Substitutions in an antibody Fv modelled against a VOC domain protein

The target was a VOC domain-containing protein from Alphaproteobacteria, or possibly one domain of it.

Target sequence: MIGYVMVGTNDIKQSLKLYDKILPFAGMKKIESTSDYVGYASIFSDDEKITFYITKPYNGKNATFGNGSMIAFLCQDKQSVDNFHRIGLENGAKDEGAPGFRPGYEDYFSYLRDFDGNKICAYYELSK

Starting Fv: VH: QVQLQQSGSELVRPGASVKLSCKASGYDFTKGDMHWVKQRPGQGLEWIGTIFPKTGDAYYDEKFKNKATLTVDTSSSTAFMQLSSLTSEDSAVYFCTRLPASKSKNGQYAYWGQGTLVTVSA VL: QAVVTQESALTTSPGETVTLTCRSSTGAVAENHYANWVQEKPDHFFTGLIGDTSKRQPGVPARFSGSLIGHKAALTITGAQTEDESVYFCALRYGIQVVFGGGTKLTVL

Computed backbone of the complex, before any changes:
């Protein structure tokens, strides 16, 4: 069980503008915001346990993305995946894969890169 | 006991704006979200948007993103909805409501305001 | 956008069991759609009945139950009473978005 995930950023204010707009389509809300990090939790949980962080790196050096790393956010329908991707592009994310099905998979996916190059996915599990 | 007390009915002219209020009591206003809902005669319920009182962040259905503005005043435990550029299509009853989705025992109860009638008349 | 569909009207009799359904155009309704059921009484008086698919709200009679049946959310009234004559709405969650069904008018004769 993963307790939480963190992605690094070089600009908290820029990154929170993006994530504040897109994470609600995956059922997440901002809980905390400081000069060093922003934390998001499920809107469906009353304990407000943060499971996703955007953070300045602890060592004070520039944030980098890890090649091959990705965070996937579960959405509740295909339209939420479409909106996550469209709103992400409108708010400065880079396109890394338009919404759609992928060969060999039944689920519906979209991919973005944030301002720091972190790869993020929104997806919907079609037949559960 | 939890209550959502909404402001009184409004009679307004086309093109004007109106600001509706929803005063919450009986719970910690910062613990949970507030939804706004529109009911036109004979047309059922439409979700307008949701505001999180703790952060003031608001989110809107696409149809209402240029119509409604949601705000809160946490010191008075009051949520607000402003409707702008009113037309006859905005004539409806508007509700504030909690629609909890928590698995927690104490955070899962729905509460509805009594509704505010807005009439847009030339 | 998702369309949530309910029966437009149902008729039952006192003492009978009736089930109202709530279907999503996007596929099966699951626990992660957090189905809510609300009752509208005359003069726009709304009362929450069921939240989180099956959790009965305080003060709601035990004859009301919520479940998932056949890929739909369901509201079951076991032993309907004349005061149960109302309009019943379901709501489903899609992340931040809330979608209401069109409502079911229940008549108890």
């Amino acid at each position: 069980m993963i307790g939480y995930v963190m992605v690094g950023t070089n600009d908290i204010k820029q990154s929170l503008k993006l994530y504040d707009k897109i994470l609600p389509f995956a059922g997440m809300k901002k809980i905390e915001s400081t000069s060093d990090y922003v934390g998001y939790a499920s809107i469906f949980s009353d304990d407000e346990k943060i499971t996703f962080y955007i953070t300045k790196p602890y060592n004070g050096k520039n944030a980098t993305f890890g090649n091959g790393s990705m965070i996937a956010f579960l959405c509740q329908d295909k339209q939420s995946v479409d909106n996550f991707h469209r709103i992400g592009l409108e708010n400065g994310a880079k396109d890394e894969g338009a919404p759609g099905f992928r060969p060999g998979y039944e689920d519906y996916f979209s991919y973005l890169r944030d301002f720091d190059g972190n790869k993020i996915c929104a997806y919907y599990e079609l037949s559960k | 006991q939890v209550q959502l007390q909404q402001s009184g009915s409004e009679l307004v002219r086309p093109g004007a704006s109106v600001k509706l209020s929803c005063k919450a009591s009986g719970y910690d206003f910062t613990k949970g979200d507030m939804h706004w809902v529109k009911q036109r005669p004979g047309q059922g319920l439409e979700w307008i948007g949701t505001i999180f009182p703790k952060t003031g962040d608001a989110y809107y259905d696409e149809k209402f993103k240029n119509k409604a503005t949601l705000t809160v005043d946490t010191s008075s435990s009051t949520a607000f909805m402003q409707l702008s550029s009113l037309t006859s299509e905005d004539s409806a009853v508007y509700f504030c409501t909690r629609l909890p989705a928590s698995k927690s025992k104490n955070g899962q109860y729905a509460y509805w305001g009594q509704g505010t009638l807005v009439t847009v008349s030339a | 956008q998702a369309v949530v569909t309910q029966e437009s009207a149902l008729t039952t009799s006192p003492g009978e069991t009736v089930t109202l359904t709530c279907r999503s155009s996007t596929g099966a309704v699951a626990e992660n759609h957090y189905a809510n059921w609300v009752q509208e009484k005359p003069d726009h008086f709304f009362t929450g009945l069921i939240g989180d698919t099956s959790k009965r709200q305080p003060g709601v009679p035990a004859r009301f139950s919520g479940s998932l049946i056949g890929h739909k959310a369901a509201l079951t009234i076991t032993g309907a009473q004349t005061e149960d004559e109302s309009v019943y709405f379901c709501a489903l969650r899609y992340g931040i978005q809330v979608v209401f069904g069109g409502g079911t008018k229940l008549t108890v004769l």

The target site comprised helix residues D20, P24, Q79 and S80, strand residues K29, K30 and I31, and loop residues G27, I43 to D46, E48, Q76 and D77. All complexes were modelled, and all binding outcomes were predicted from them rather than measured. Numbering was sequential along each chain. Each variant was compared with the parent sequence, the best design up to that point.

Variant 1. Heavy-chain S104D diminished predicted affinity relative to the parent sequence. This CDR-H3 serine had hydrogen-bonded to and rested against target D46. The variant could not be placed confidently, possibly because its new carboxylate repelled D46.

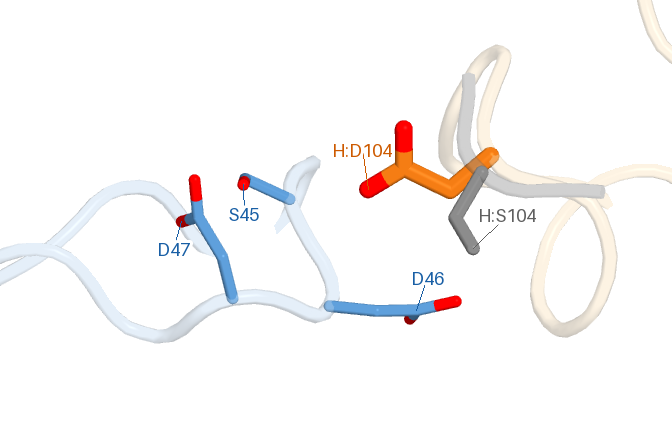
Heavy-chain S104D near target S45, D46 and D47, with the old side chain gray, the new one orange and target residues blue. Dashes in these pictures mark polar contacts in a single prediction; the description keeps to bonds found in a majority of the models.

Variant 2. With heavy-chain D57S, predicted binding deteriorated sharply. In CDR-H2, D57 had formed a salt bridge with target K30 while lying near the like-charged target D20. No reliable complex emerged, suggesting that the bridge outweighed any repulsion.

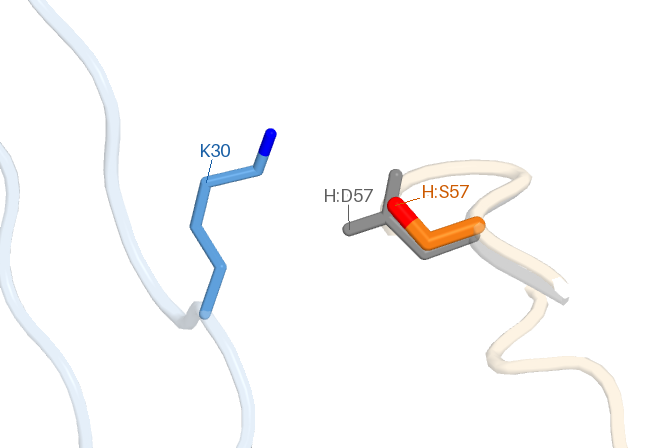
Heavy-chain D57S, laid onto the parent pose, beside target K30.

Variant 3. After heavy-chain K54M, modelled binding deteriorated, and the binding mode was uncertain. The CDR-H2 lysine had formed a salt bridge with target E48. Methionine offered similar length without the charge, which probably accounted for the loss.

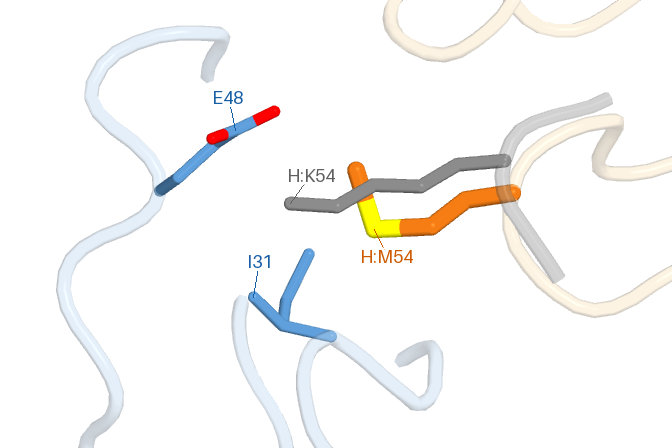
Heavy-chain K54M with target I31 and E48.

Variant 4. With light-chain Y34V and Y94W together, the predicted interaction suffered greatly. Y34 in CDR-L1 had lain against target F44, and Y94 in CDR-L3 against target Q76 and D77. Shrinking one side chain and enlarging the other gave no dependable model, and their effects could not be separated.

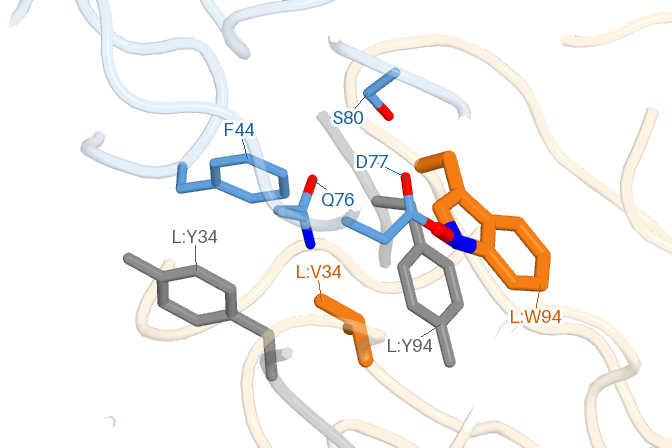
Light-chain Y34V and Y94W with target F44, Q76, D77 and S80.

Variant 5. Heavy-chain D57L combined with light-chain R93H was predicted to compromise binding severely, and no convincing pose was found. Leucine could not maintain the salt bridge to target K30, while histidine shortened a CDR-L3 side chain that had touched target F44. Either could have been responsible.

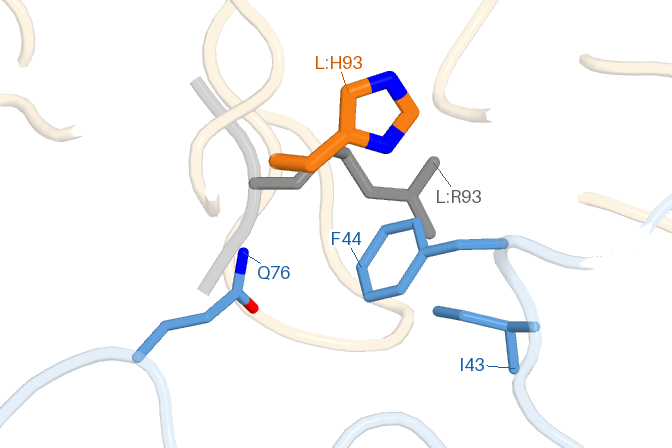
Light-chain R93H with target I43, F44 and Q76.

Variant 6. In predicted binding, heavy-chain K54R with S102R was an improvement over the parent sequence. R54 kept the salt bridge to target E48 and added packing against it. In CDR-H3, position 102 exchanged a hydrogen bond to target D46 for one between its backbone and that of target F44. Heavy-chain Q108 gained contact with target D46, and light-chain R93 a backbone hydrogen bond to target Q76. Neither substitution could be credited alone, and both were carried forward.

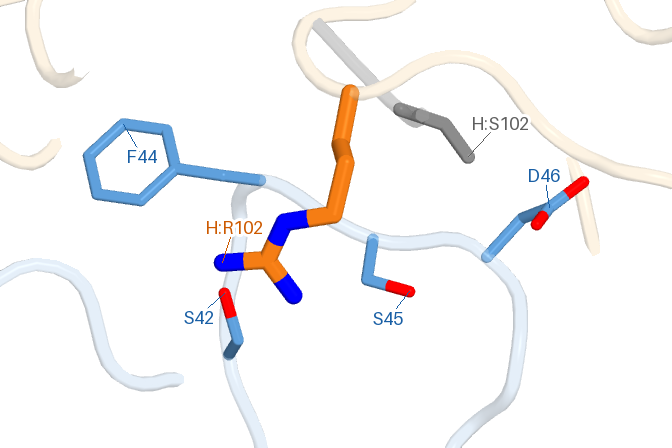
Heavy-chain S102R with target S42, F44, S45 and D46.

Variant 7. Light-chain Y34I greatly diminished predicted affinity and left the pose unresolved. Isoleucine was hydrophobic but branched, and presumably could not reproduce the fit of the flat tyrosine ring against target F44.

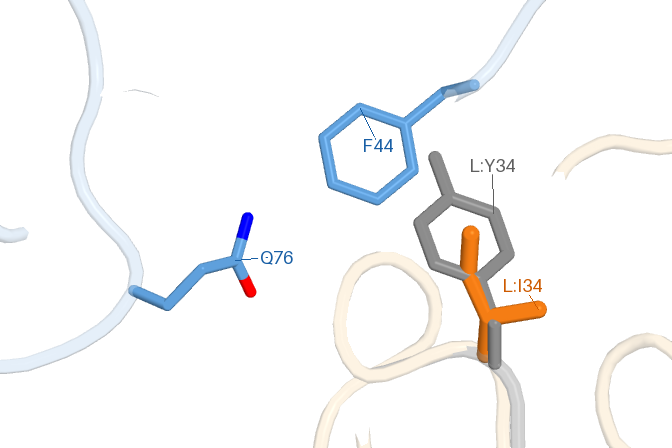
Light-chain Y34I with target F44 and Q76.

Variant 8. For light-chain T26K, predicted binding deteriorated markedly. The CDR-L1 threonine had rested against target D77. Lysine might have paired with that carboxylate, but no trustworthy complex was obtained, and the contacts did not explain the loss.

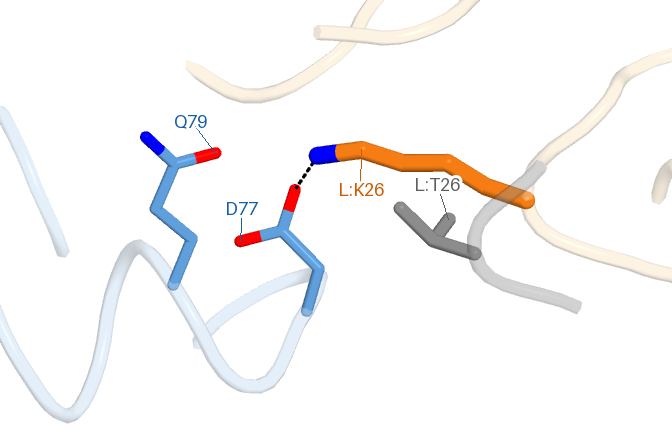
Light-chain T26K with target D77 and Q79.

Variant 9. After heavy-chain D28T and F52Y, modelled binding deteriorated substantially, with no settled orientation. D28 in CDR-H1 had made no consistent target contact, whereas F52 in CDR-H2 had packed against target K29 and I43. An added hydroxyl may have fitted poorly there, although a contribution from D28T could not be excluded.

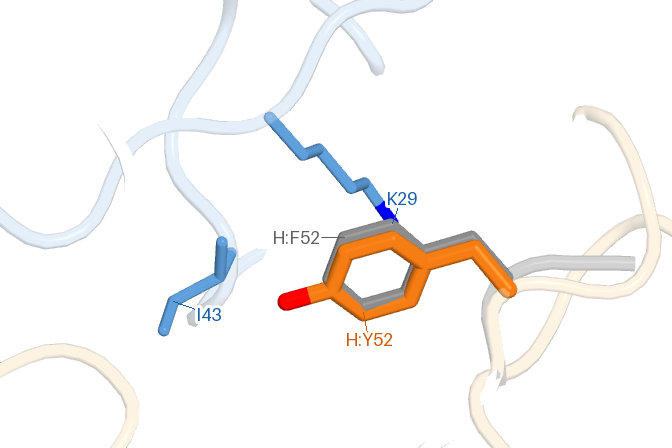
Heavy-chain F52Y with target K29 and I43.

Variant 10. With heavy-chain D33F and Q108E, the computed interaction suffered heavily, and the Fv could not be positioned reliably. In the parent sequence, D33 in CDR-H1 formed a salt bridge with target K29, and Q108 in CDR-H3 touched target D46. Losing the bridge and placing an acid beside D46 were both plausible causes.

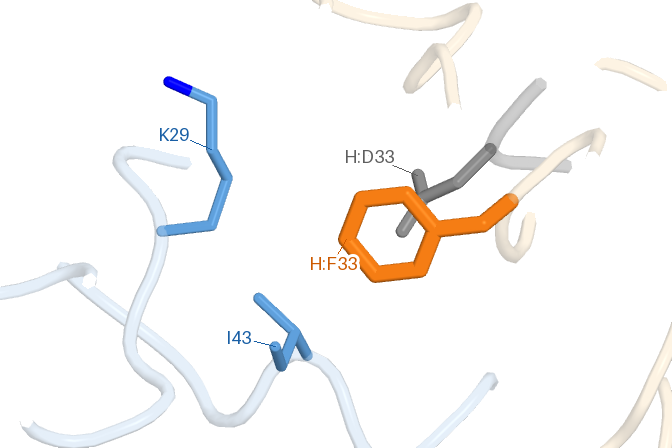
Heavy-chain D33F with target K29 and I43.

Variant 11. Light-chain Y34W with G95I was predicted to compromise binding badly. Y34 had contacted target F44, and G95 in CDR-L3 had made a backbone hydrogen bond to target Q76. Either bulkier replacement may have crowded the interface, but no credible pose was available to show this.

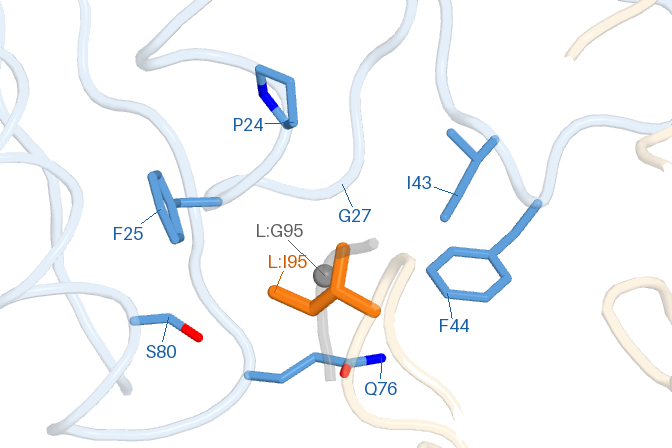
Light-chain G95I with target P24, F25, G27, I43, F44, Q76 and S80.

Variant 12. Heavy-chain D57P was a large step backward in predicted binding and yielded no dependable complex. Proline could have strained CDR-H2, but the simpler inference was that, like serine and leucine, it lacked the charge to pair with target K30.

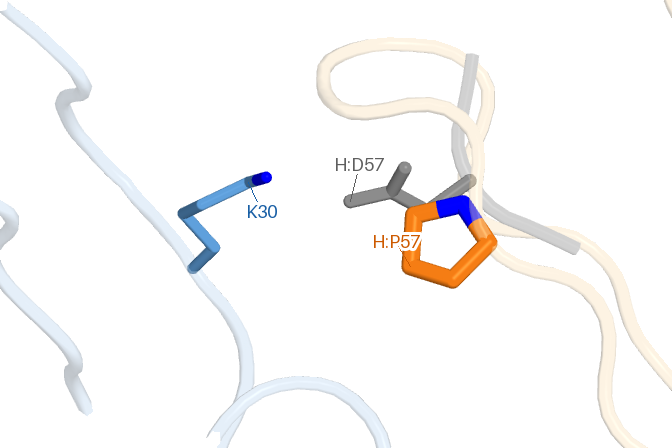
Heavy-chain D57P beside target K30.

Variant 13. Light-chain R93H, now alone, sharply diminished predicted affinity and left the binding mode in doubt. R93 had packed against target F44 and made a backbone hydrogen bond to target Q76. The shorter, mostly neutral histidine was probably a poor substitute for a long, flexible cation.

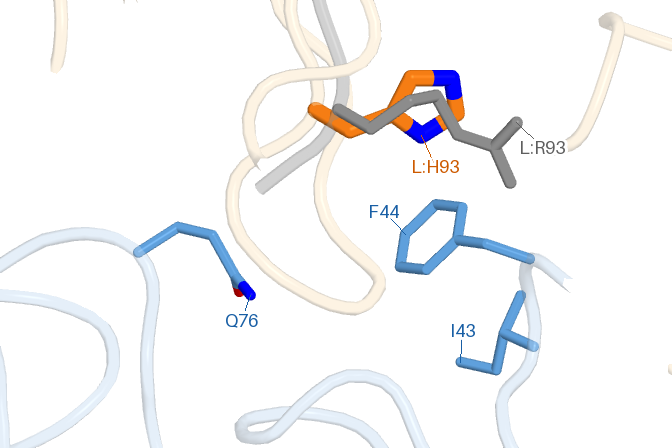
Light-chain R93H with target I43, F44 and Q76.

Variant 14. For heavy-chain D33G, predicted binding deteriorated steeply, and no reliable arrangement emerged. Glycine removed the carboxylate without adding bulk, suggesting that the salt bridge to target K29 itself mattered, although greater loop flexibility may have contributed.

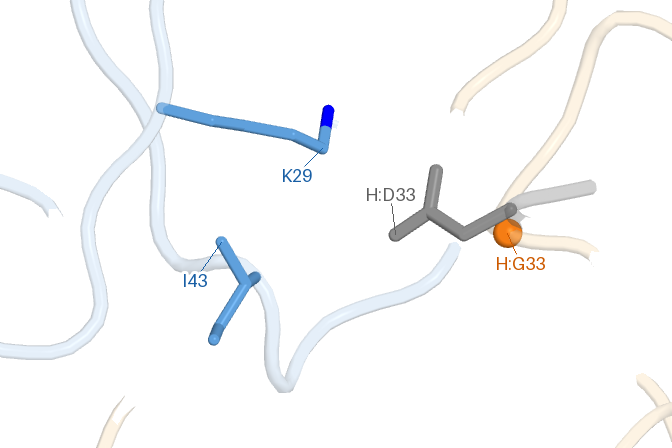
Heavy-chain D33G with target K29 and I43.

Variant 15. After light-chain T26R, modelled binding improved. Where threonine had only touched target D77, arginine formed a salt bridge with it, hydrogen-bonded to target Q79 and S80, and lay against Q79. Heavy-chain R54 gained contact with target I31, while light-chain H33 and I96 lost hydrogen bonds to the backbones of target Q76 and P24, respectively. Given the lysine result, the broad guanidinium group probably mattered beyond its charge. T26R was carried forward.

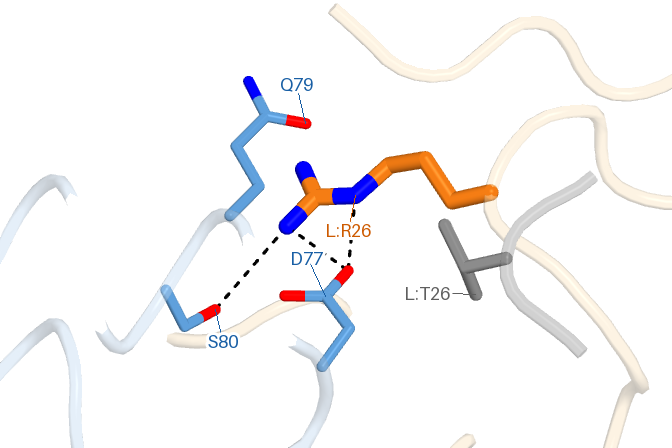
Light-chain T26R with target D77, Q79 and S80.

Variant 16. With light-chain R93K, the predicted interaction benefited. Lysine preserved both the packing against target F44 and the backbone hydrogen bond to target Q76. Heavy-chain F52 gained contact with target I43, while heavy-chain R54 lost contact with target I31 and light-chain R26 lost its hydrogen bond to target Q79. These shifts did not clearly explain the gain. R93K joined the parent sequence.

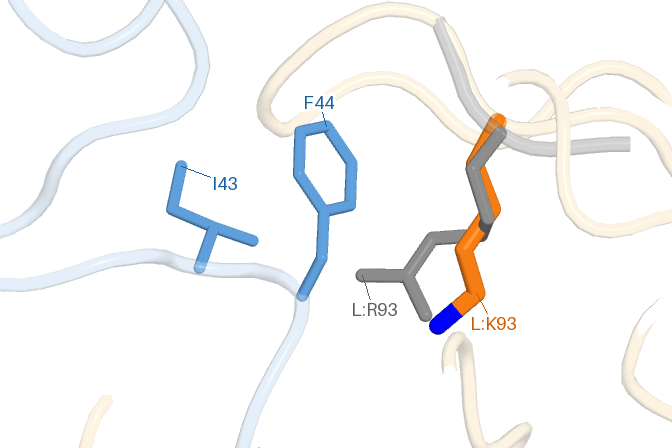
Light-chain R93K with target I43 and F44.

Variant 17. Heavy-chain T55V with light-chain Y34P was predicted to compromise binding severely. In CDR-H2, valine kept threonine's contact with target I31 and added target K30, while proline still touched target F44. Heavy-chain A101 shifted from target F44 to S45, and light-chain Y94 lost target D77. Heavy-chain K31 gained contact with target E48, and light-chain R26 regained its hydrogen bond to target Q79. Losing the tyrosine was a plausible cause, given Y34I, but the substitutions were not separated.

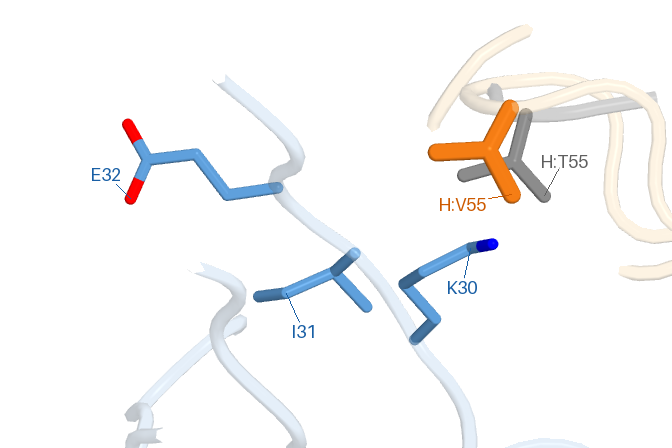
Heavy-chain T55V with target K30, I31 and E32.

The best design was variant 16, carrying heavy-chain K54R and S102R and light-chain T26R and R93K. Its interface was modelled confidently, and it was predicted to bind far better than the starting Fv.

Final Fv: VH: QVQLQQSGSELVRPGASVKLSCKASGYDFTKGDMHWVKQRPGQGLEWIGTIFPRTGDAYYDEKFKNKATLTVDTSSSTAFMQLSSLTSEDSAVYFCTRLPARKSKNGQYAYWGQGTLVTVSA VL: QAVVTQESALTTSPGETVTLTCRSSRGAVAENHYANWVQEKPDHFFTGLIGDTSKRQPGVPARFSGSLIGHKAALTITGAQTEDESVYFCALKYGIQVVFGGGTKLTVL

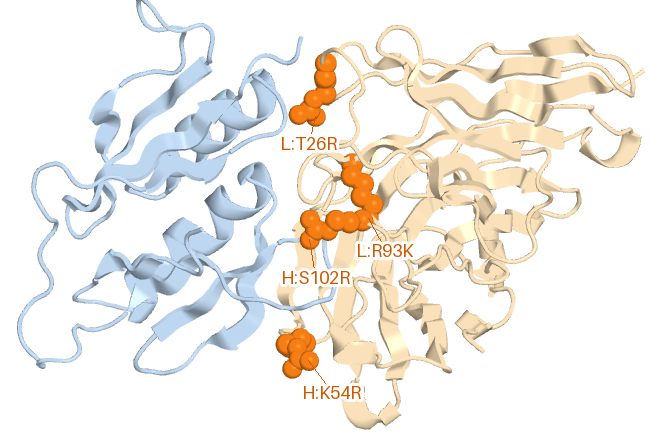
The final complex, with the target pale blue, the binder pale orange and side chains differing from the start as orange spheres.

The predictions favored complementary charges around a hydrophobic patch. Heavy-chain D33 and D57 supplied carboxylates for target K29 and K30, while arginines at heavy-chain 54 and light-chain 26 paired with target E48 and D77. Heavy-chain R102, favored together with R54, bonded to target F44 through its backbone. F44 was best served by tyrosine at light-chain 34 and a long cationic side chain at light-chain 93, preferably lysine. Heavy-chain F52 and light-chain I96 covered target I43, and light-chain G95 made a backbone hydrogen bond to target Q76.

The predictions argued against neutralizing the salt bridges, placing acids near target D46, and using lysine at light-chain 26 or histidine at light-chain 93. Every variant lacking light-chain Y34 also fared much worse, although only isoleucine was tested alone.